The starting design is a 68-residue, three-helix minibinder set against a largely helical face of a DinB-like domain-containing protein from an unclassified Blastococcus. All structures and binding outcomes here are predictions, with no experiment behind them.

Target: MSSADLHRRIAPDANPIGWLAWHLLRVQDDHVAEVAGREQVWTAAGWAERFGLPFGPEETGYGFDAEQVAATRIPSPELLTGYAGAVHAQSAEFLRGITDADLDRVVDDRWDPPVTLWVRLVSVIGDDFQHLGQIGYLRGLLP

Starting binder: FSFLQKKVEELKQIKPKGDEVPKFLLDIFYYASKVLTSLIEGDDDAYDKYHRKLVKAMVDFLEEAKSQ

Structure prediction before any mutation:
Amino acid sequence: MSSADLHRRIAPDANPIGWLAWHLLRVQDDHVAEVAGREQVWTAAGWAERFGLPFGPEETGYGFDAEQVAATRIPSPELLTGYAGAVHAQSAEFLRGITDADLDRVVDDRWDPPVTLWVRLVSVIGDDFQHLGQIGYLRGLLP
Amino acid sequence: FSFLQKKVEELKQIKPKGDEVPKFLLDIFYYASKVLTSLIEGDDDAYDKYHRKLVKAMVDFLEEAKSQ
């Protein structure tokens, strides 16, 4: 996939493939690192610096307007796939270390009902699937 | 992916148990990661392969969870 393909917008407010992939990965990195009690690979492994985006390293893309989405210029598709591999590796390490009993642990009690590790992980999976579906649809529209 | 989103909602309603649950999660996250990279790389054969594996992993996980 070319750099132009990553940034193609089918409408002025449509999210391009590059932003969707980056956002998917940022959400997974952020959420898994939080429940693991670890620093995200985005910052710990220098991915934020390598992407060189024009906003703070804390941003996940949540709540971005069309201008902020346009400013999310992915340097290359290889950087996205490299970051994807790093996010997966940390997620896998965390998952290998949990037990069935850990899944009942409350990880966020600011909600009613409180969010358990199980619910948080399934929610990350759902977020991943939503954005993968959008990417797949947009890829089918490319010439 | 609408099928897969339906399966996610079903999983949220089930309280799975057993030492195999982390293994199912590992497979799902792995196949989702491979689906993503296959899409970015434009590798249609890899996409088809890992999409099918992702669907199978989700179905198998739900069947295991419901059998309890």

The binder's second helix supplies most of the interface, running from target L103 and W118, past L95, I125 and H88, to T81 and R139. Helix 1 lies over target F129, V122 and W118. Helix 3 also reaches F129 and W118, and its D44 forms a salt bridge with target R139. Each step mutates the best design so far, which we call the baseline.

## Step 1: F1Y

The binder's N-terminal F1 rests on target F129, L132 and G133. With F1Y, predicted affinity worsens, so phenylalanine stays. Tyrosine keeps the same neighbours, while binder Q5 loses target Q130. The added hydroxyl may be poorly suited to this nonpolar patch.

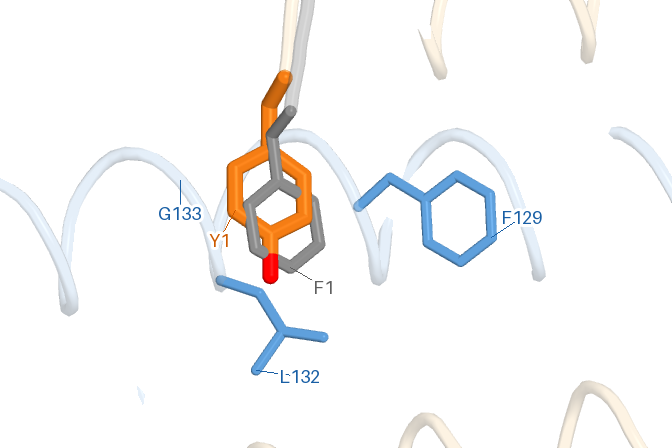
F1Y beside target F129, L132 and G133, with the old side chain gray, the new one orange and target residues blue. These views use one predicted model apiece and draw its polar contacts as dashes; a bond that most other predictions lack is treated as absent in the text.

## Step 2: F1M and K17I

F1M replaces the same ring, and K17I changes a loop lysine that grazes target D100. Relative to the baseline, the pair seems to leave predicted complex formation unaffected, and is not kept. Neither new residue holds a steady contact, and binder L4, Q5 and V8 each lose a partner. The contacts don't explain why this costs so little.

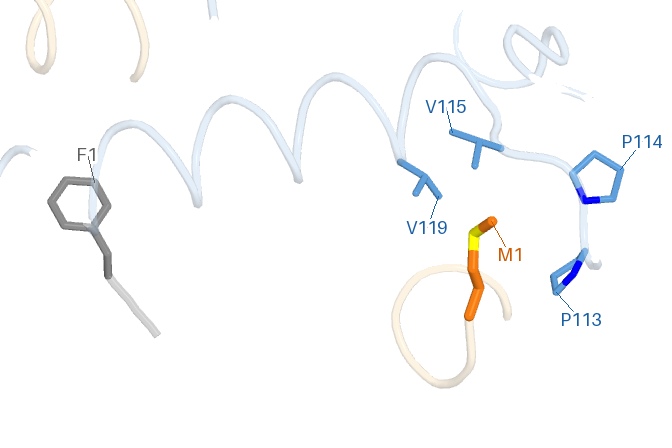
F1M, with the old binder laid onto the new pose, near target P113, P114, V115 and V119.

## Step 3: T37V

Binder T37, on helix 2, leans against target T81. Our calculations indicate that T37V is roughly neutral toward complex formation, so threonine stays. Valine has nearly the same shape and makes the same contact, suggesting that the hydroxyl contributes little.

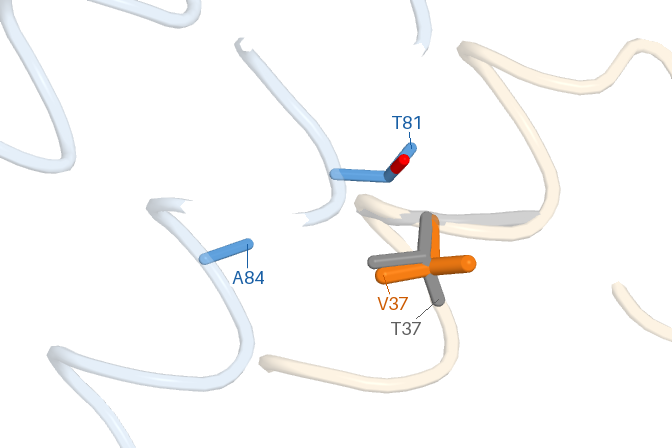
T37V beside target T81 and A84.

## Step 4: G42Q

Binder G42, in the loop after helix 2, only brushes target R139. According to the prediction, the G42Q variant binds better than the baseline, and it is carried forward. Glutamine lies against target M1 and R139, probably extending the interface over surface that glycine cannot reach.

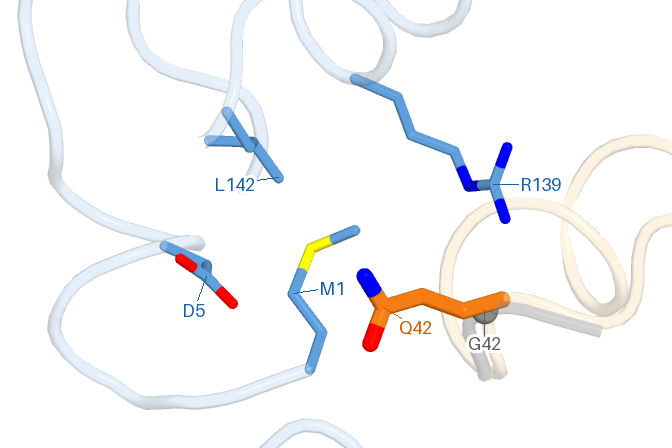
G42Q among target M1, D5, R139 and L142.

## Step 5: L11I and D43M

Binder L11 sits against target W118 and V122, with a backbone hydrogen bond to W118; binder D43 skims target R139. With L11I and D43M, computed affinity falls, and both are dropped. Isoleucine preserves leucine's contacts, while methionine finds no lasting partner. Binder K12 and I14 gain hydrogen bonds to target S123 and W118, but binder P22 leaves target I98. These mixed changes don't single out either mutation.

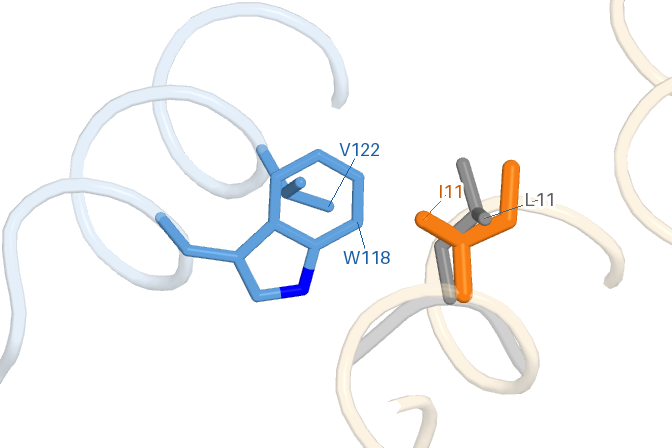
L11I beside target W118 and V122.

## Step 6: K12Y and K17R

Binder K12, on helix 1, touches target V122, and binder K17 lies at the edge of target D100. Against the baseline, K12Y with K17R seems to favor the modelled complex, and both are kept. Tyrosine spreads across target V119, V122 and S123 and hydrogen-bonds to the S123 backbone, while arginine remains peripheral. Broader packing by the ring is a plausible reason, though the mutations are not separated here.

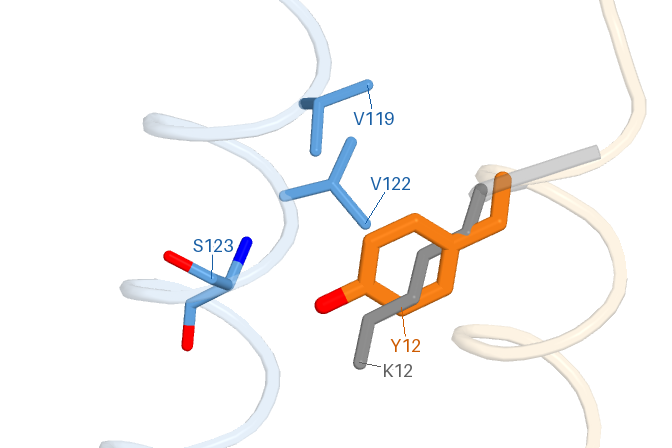
K12Y against target V119, V122 and S123.

## Step 7: R17K and I40V

R17K restores the lysine near target D100. I40V trims a residue that contacts target P77 and T81 and shares a backbone hydrogen bond with target M1. The calculations find the pair about neutral, so the baseline stands. Valine retains the packing without the hydrogen bond, and lysine is as peripheral as arginine. This hints that tyrosine matters more in the previous gain.

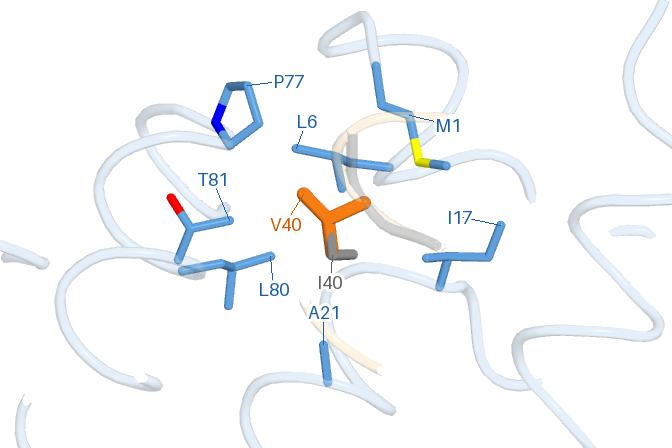
I40V among target residues including M1, P77, L80 and T81.

## Step 8: L26P

Binder L26, within helix 2, nestles against target A92, L95 and R96. The L26P variant is predicted to bind far worse than the baseline and is discarded. Proline reaches only L95, and binder F1 loses its patch, although binder K15 gains a salt bridge to target D104. Proline is short and lacks an amide hydrogen, so it probably both underfills the site and strains the helix.

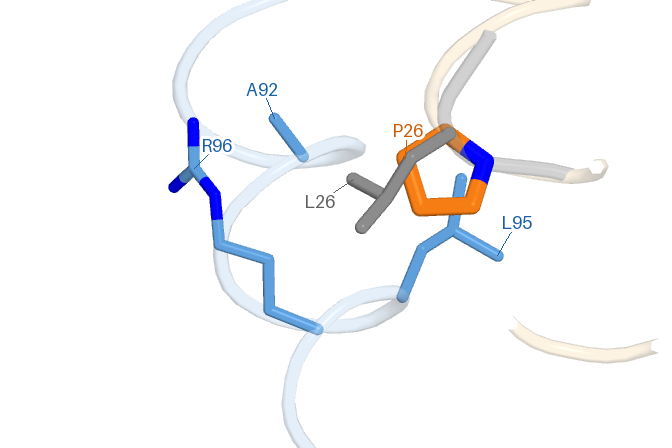
L26P beside target A92, L95 and R96.

## Step 9: F1M and S33T

Binder F1 covers target F129, L132 and G133, while binder S33 meets target H88. With F1M and S33T, predicted affinity improves, making this the baseline. This time methionine occupies the phenylalanine's patch. Threonine touches target A84 as well as H88, and binder E41 picks up target T81. The extra methyl may fill a small gap, but S33T is not tested alone, so the credit belongs to the pair.

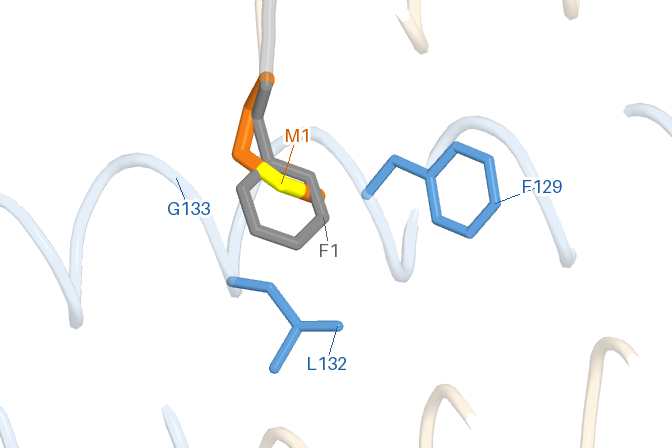
F1M against target F129, L132 and G133.

## Step 10: L11A

L11A shortens the binder leucine lying against target W118 and V122. Relative to the baseline, it seems to strongly disfavor the predicted complex, so leucine stays. The packing and backbone hydrogen bond both disappear, and binder M1 leaves the target's F129 patch. Leucine's bulk probably helps seat the whole of helix 1.

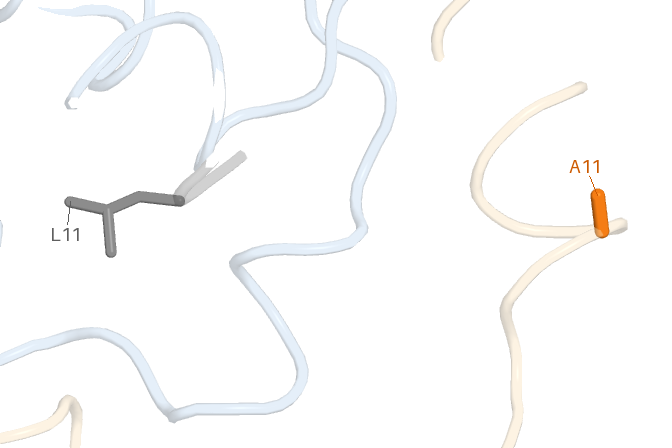
L11A, with the old binder laid onto the new pose and no target residue close enough to draw.

## Step 11: L11I and P22Q

L11I changes the same leucine, while P22Q replaces a helix 2 proline in glancing contact with target L95 and I98. Our calculations indicate that the pair disfavors complex formation, and neither is kept. Glutamine lies along target R96 and hydrogen-bonds to the L95 and R96 backbones, but isoleucine loses steady contact. Both pairs containing L11I fare worse, so its β-branched shape may fit poorly, though neither isolates it.

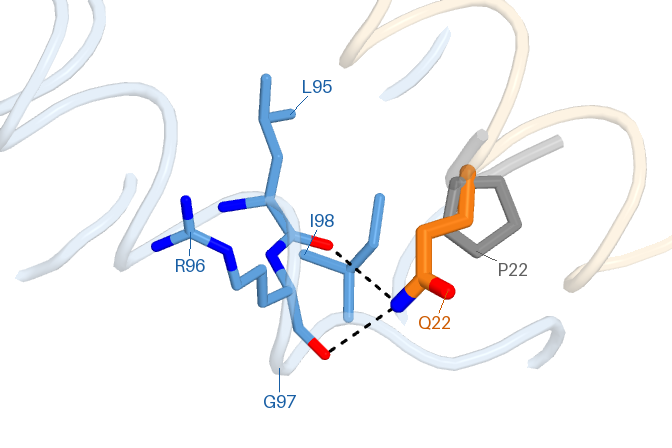
P22Q beside target L95, R96, G97 and I98.

## Step 12: L36E

Binder L36 points from helix 2 into target A21, L25 and L132. According to the prediction, the L36E variant binds far worse, leaving the baseline unchanged. Glutamate contacts target L24, L25 and L132, and binder M1 comes off its patch. The likely cost is stripping water from a carboxylate among leucines that cannot compensate its charge.

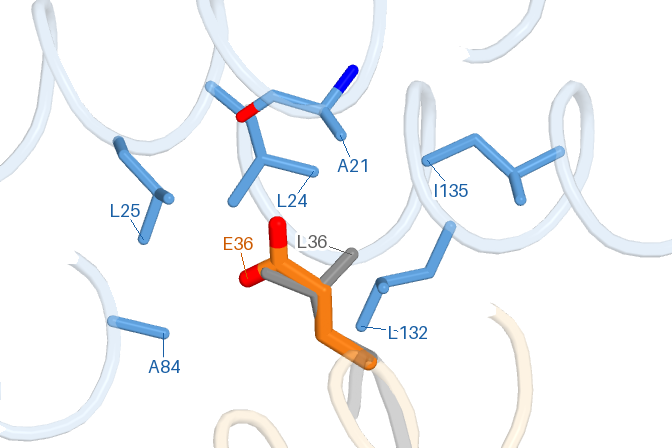
L36E among target residues including A21, L24, L25 and L132.

## Step 13: A32Q and F61M

Binder A32 lightly touches target D128, F129 and L132, and binder F61 rests on target W118. With A32Q and F61M, modelled affinity worsens, and both are dropped. Glutamine contacts target I125, D128 and L132 and hydrogen-bonds to the I125 backbone. Methionine still meets W118, but binder M1 loses its contacts. Crowding at position 32 or losing the ring at 61 could be responsible.

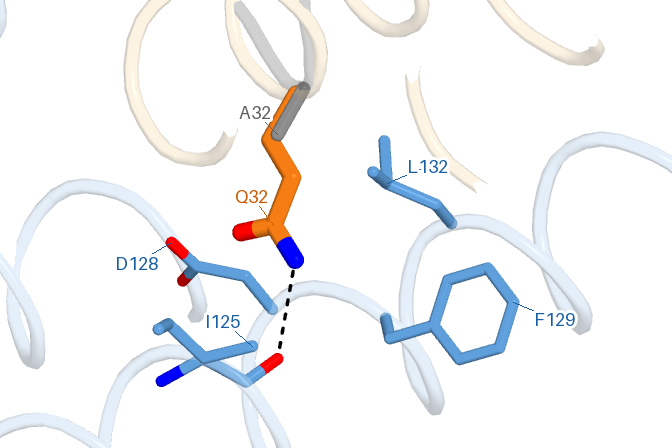
A32Q beside target I125, D128, F129 and L132.

## Step 14: Y12M

In the current baseline, binder Y12 covers target V119 and V122. Y12M seems to leave computed complex formation much the same, so tyrosine stays. Methionine covers both valines and reaches target S123, suggesting that this site needs nonpolar bulk more than a ring in particular.

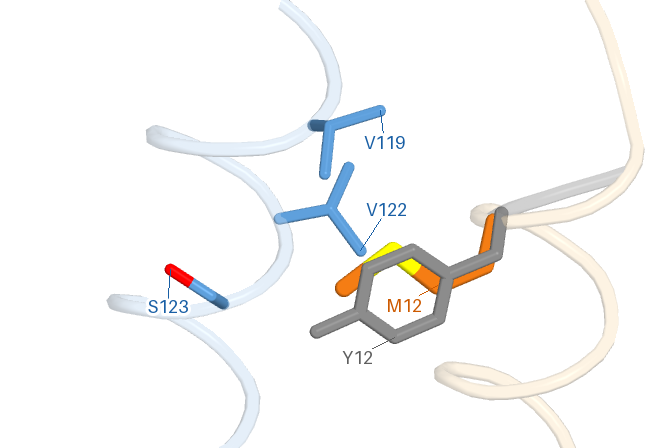
Y12M against target V119, V122 and S123.

## Step 15: F29Y and T37I

Binder F29 sits among target Q28, L95, V124 and I125, and binder T37 adjoins target T81. Our calculations indicate that F29Y with T37I is about neutral, and the pair is not adopted. Tyrosine adds a hydrogen bond to the target's L121 backbone, and isoleucine adds target A84. However, binder L39 and E41 lose target R139 and T81 respectively, so gains and losses may cancel.

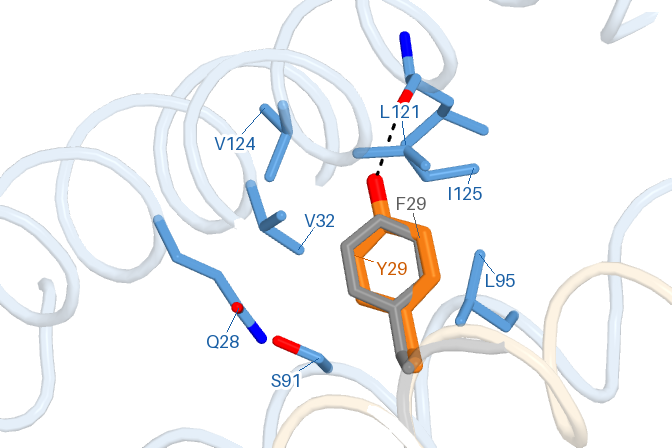
F29Y among target residues including Q28, L95, L121, V124 and I125.

## Step 16: F29M and T37I

The same phenylalanine and threonine now become methionine and isoleucine. This variant is predicted to bind about as well as the baseline, which stands. Methionine gives up target Q28 but holds L95, V124 and I125, and the changes around isoleucine repeat. The pocket appears to accept several large, mostly nonpolar side chains, at least alongside T37I.

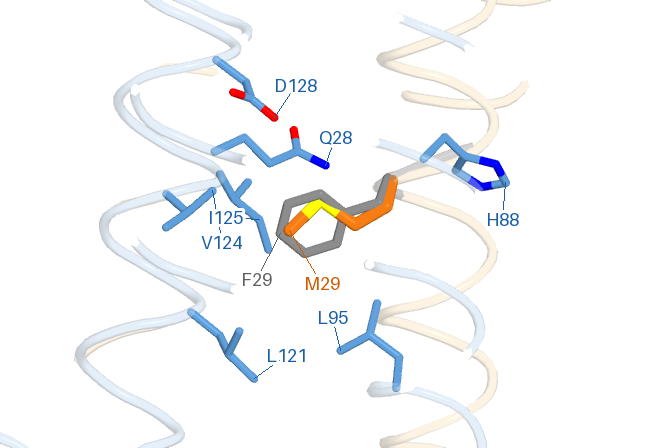
F29M among target residues including Q28, L95, V124 and I125.

## Step 17: V8R and F24L

Binder V8 fits against target G126 and F129, while binder F24 just reaches target W118. With V8R and F24L, predicted affinity drops sharply, and neither is kept. Arginine instead lies against target P113 and hydrogen-bonds to its backbone; binder L24 and M1 have no steady contact. A long, charged residue may not fit valine's spot and so displace helix 1, though F24L could contribute.

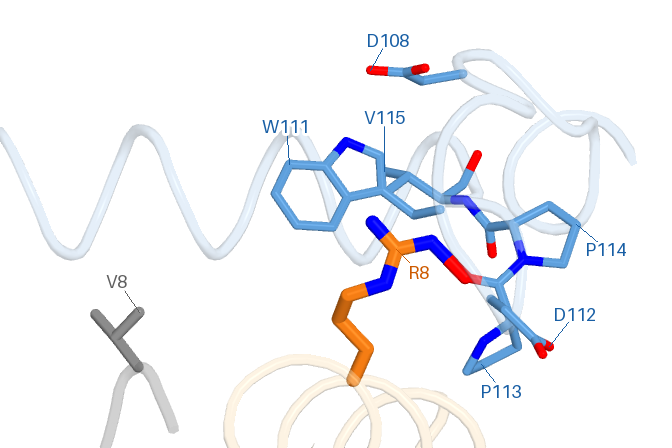
V8R, with the old binder laid onto the new pose, near target residues including W111, D112 and P113.

## Step 18: R17G and T37I

Binder R17 has only marginal contact with target D100, and binder T37 meets target T81. Relative to the baseline, R17G with T37I seems to strongly disfavor the modelled complex, and both are discarded. Glycine stays marginal, isoleucine again adds target A84, and binder M1 disengages. Since T37I appears in neutral pairs, suspicion falls on glycine loosening the loop, which the local contacts cannot confirm.

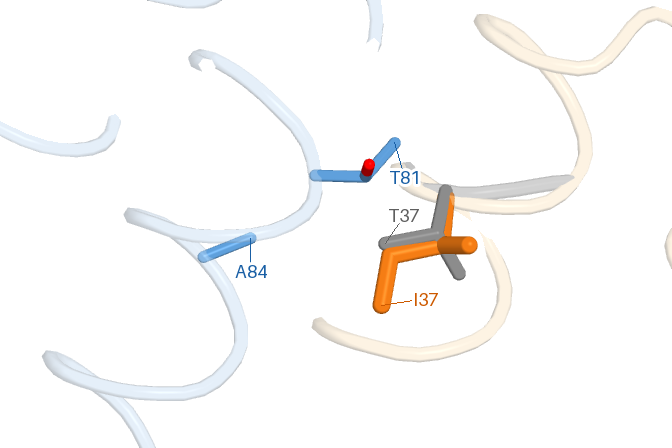
T37I beside target T81 and A84.

## Step 19: L26Y

L26Y enlarges the binder leucine resting on target A92, L95 and R96. Our calculations indicate that it strongly disfavors complex formation, so leucine stays. Tyrosine holds only A92, binder L25 loses target L95, and binder L11 loses its hydrogen bond to target W118. Taken with the proline result, this suggests that the site depends on leucine's size and shape.

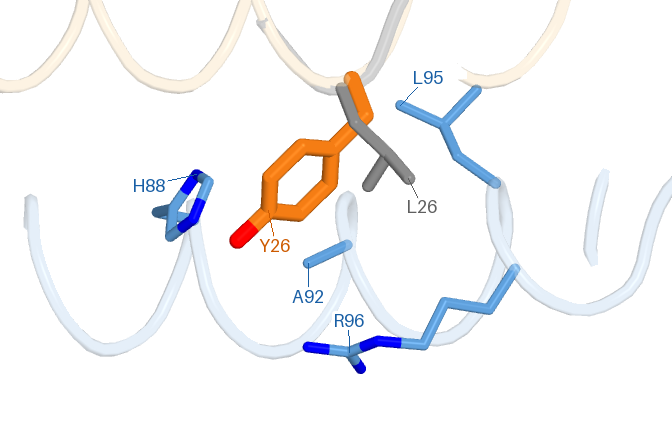
L26Y beside target H88, A92, L95 and R96.

## The final design and what the target favors

The best design comes from step 9, carries F1M, K12Y, K17R, S33T and G42Q, and is predicted to bind far better than the start, with a confidently modelled interface.

Final binder: MSFLQKKVEELYQIKPRGDEVPKFLLDIFYYATKVLTSLIEQDDDAYDKYHRKLVKAMVDFLEEAKSQ

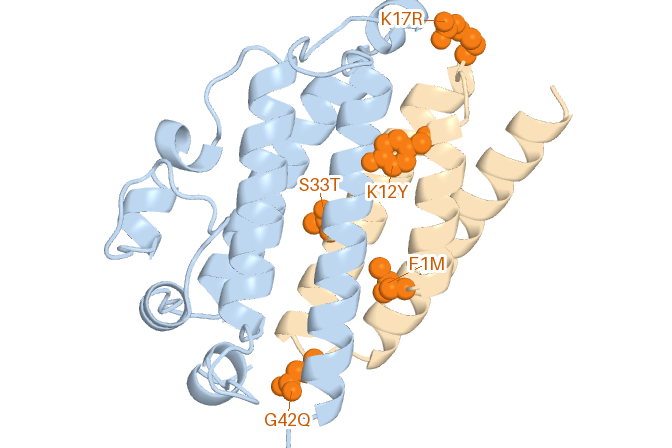
The final complex, with the target pale blue, the binder pale orange and side chains that differ from the start as orange spheres.

The predictions favor a closely fitted hydrophobic face on binder helix 2: leucine at 26 against target A92 and L95, leucine at 36 against target A21, L25 and L132, and a large, mostly nonpolar residue at 29. On helix 1 they favor leucine at 11 beside target W118, tyrosine or methionine at 12 over target V119 and V122, and probably a compact nonpolar residue at 8. Methionine or phenylalanine at binder position 1 suits the target's F129 patch.

Toward the far end of helix 2, the models favor glutamine at 42 against target M1 and R139, and probably threonine at 33, while 37 and 40 appear tolerant of conservative changes. They disfavor a buried charge at 36, proline or tyrosine at 26, truncation at 11, tyrosine at 1 and possibly glycine at 17. New hydrogen bonds appear in several variants that fare worse, so the predictions favor preserving the nonpolar fit first and then extending its edges.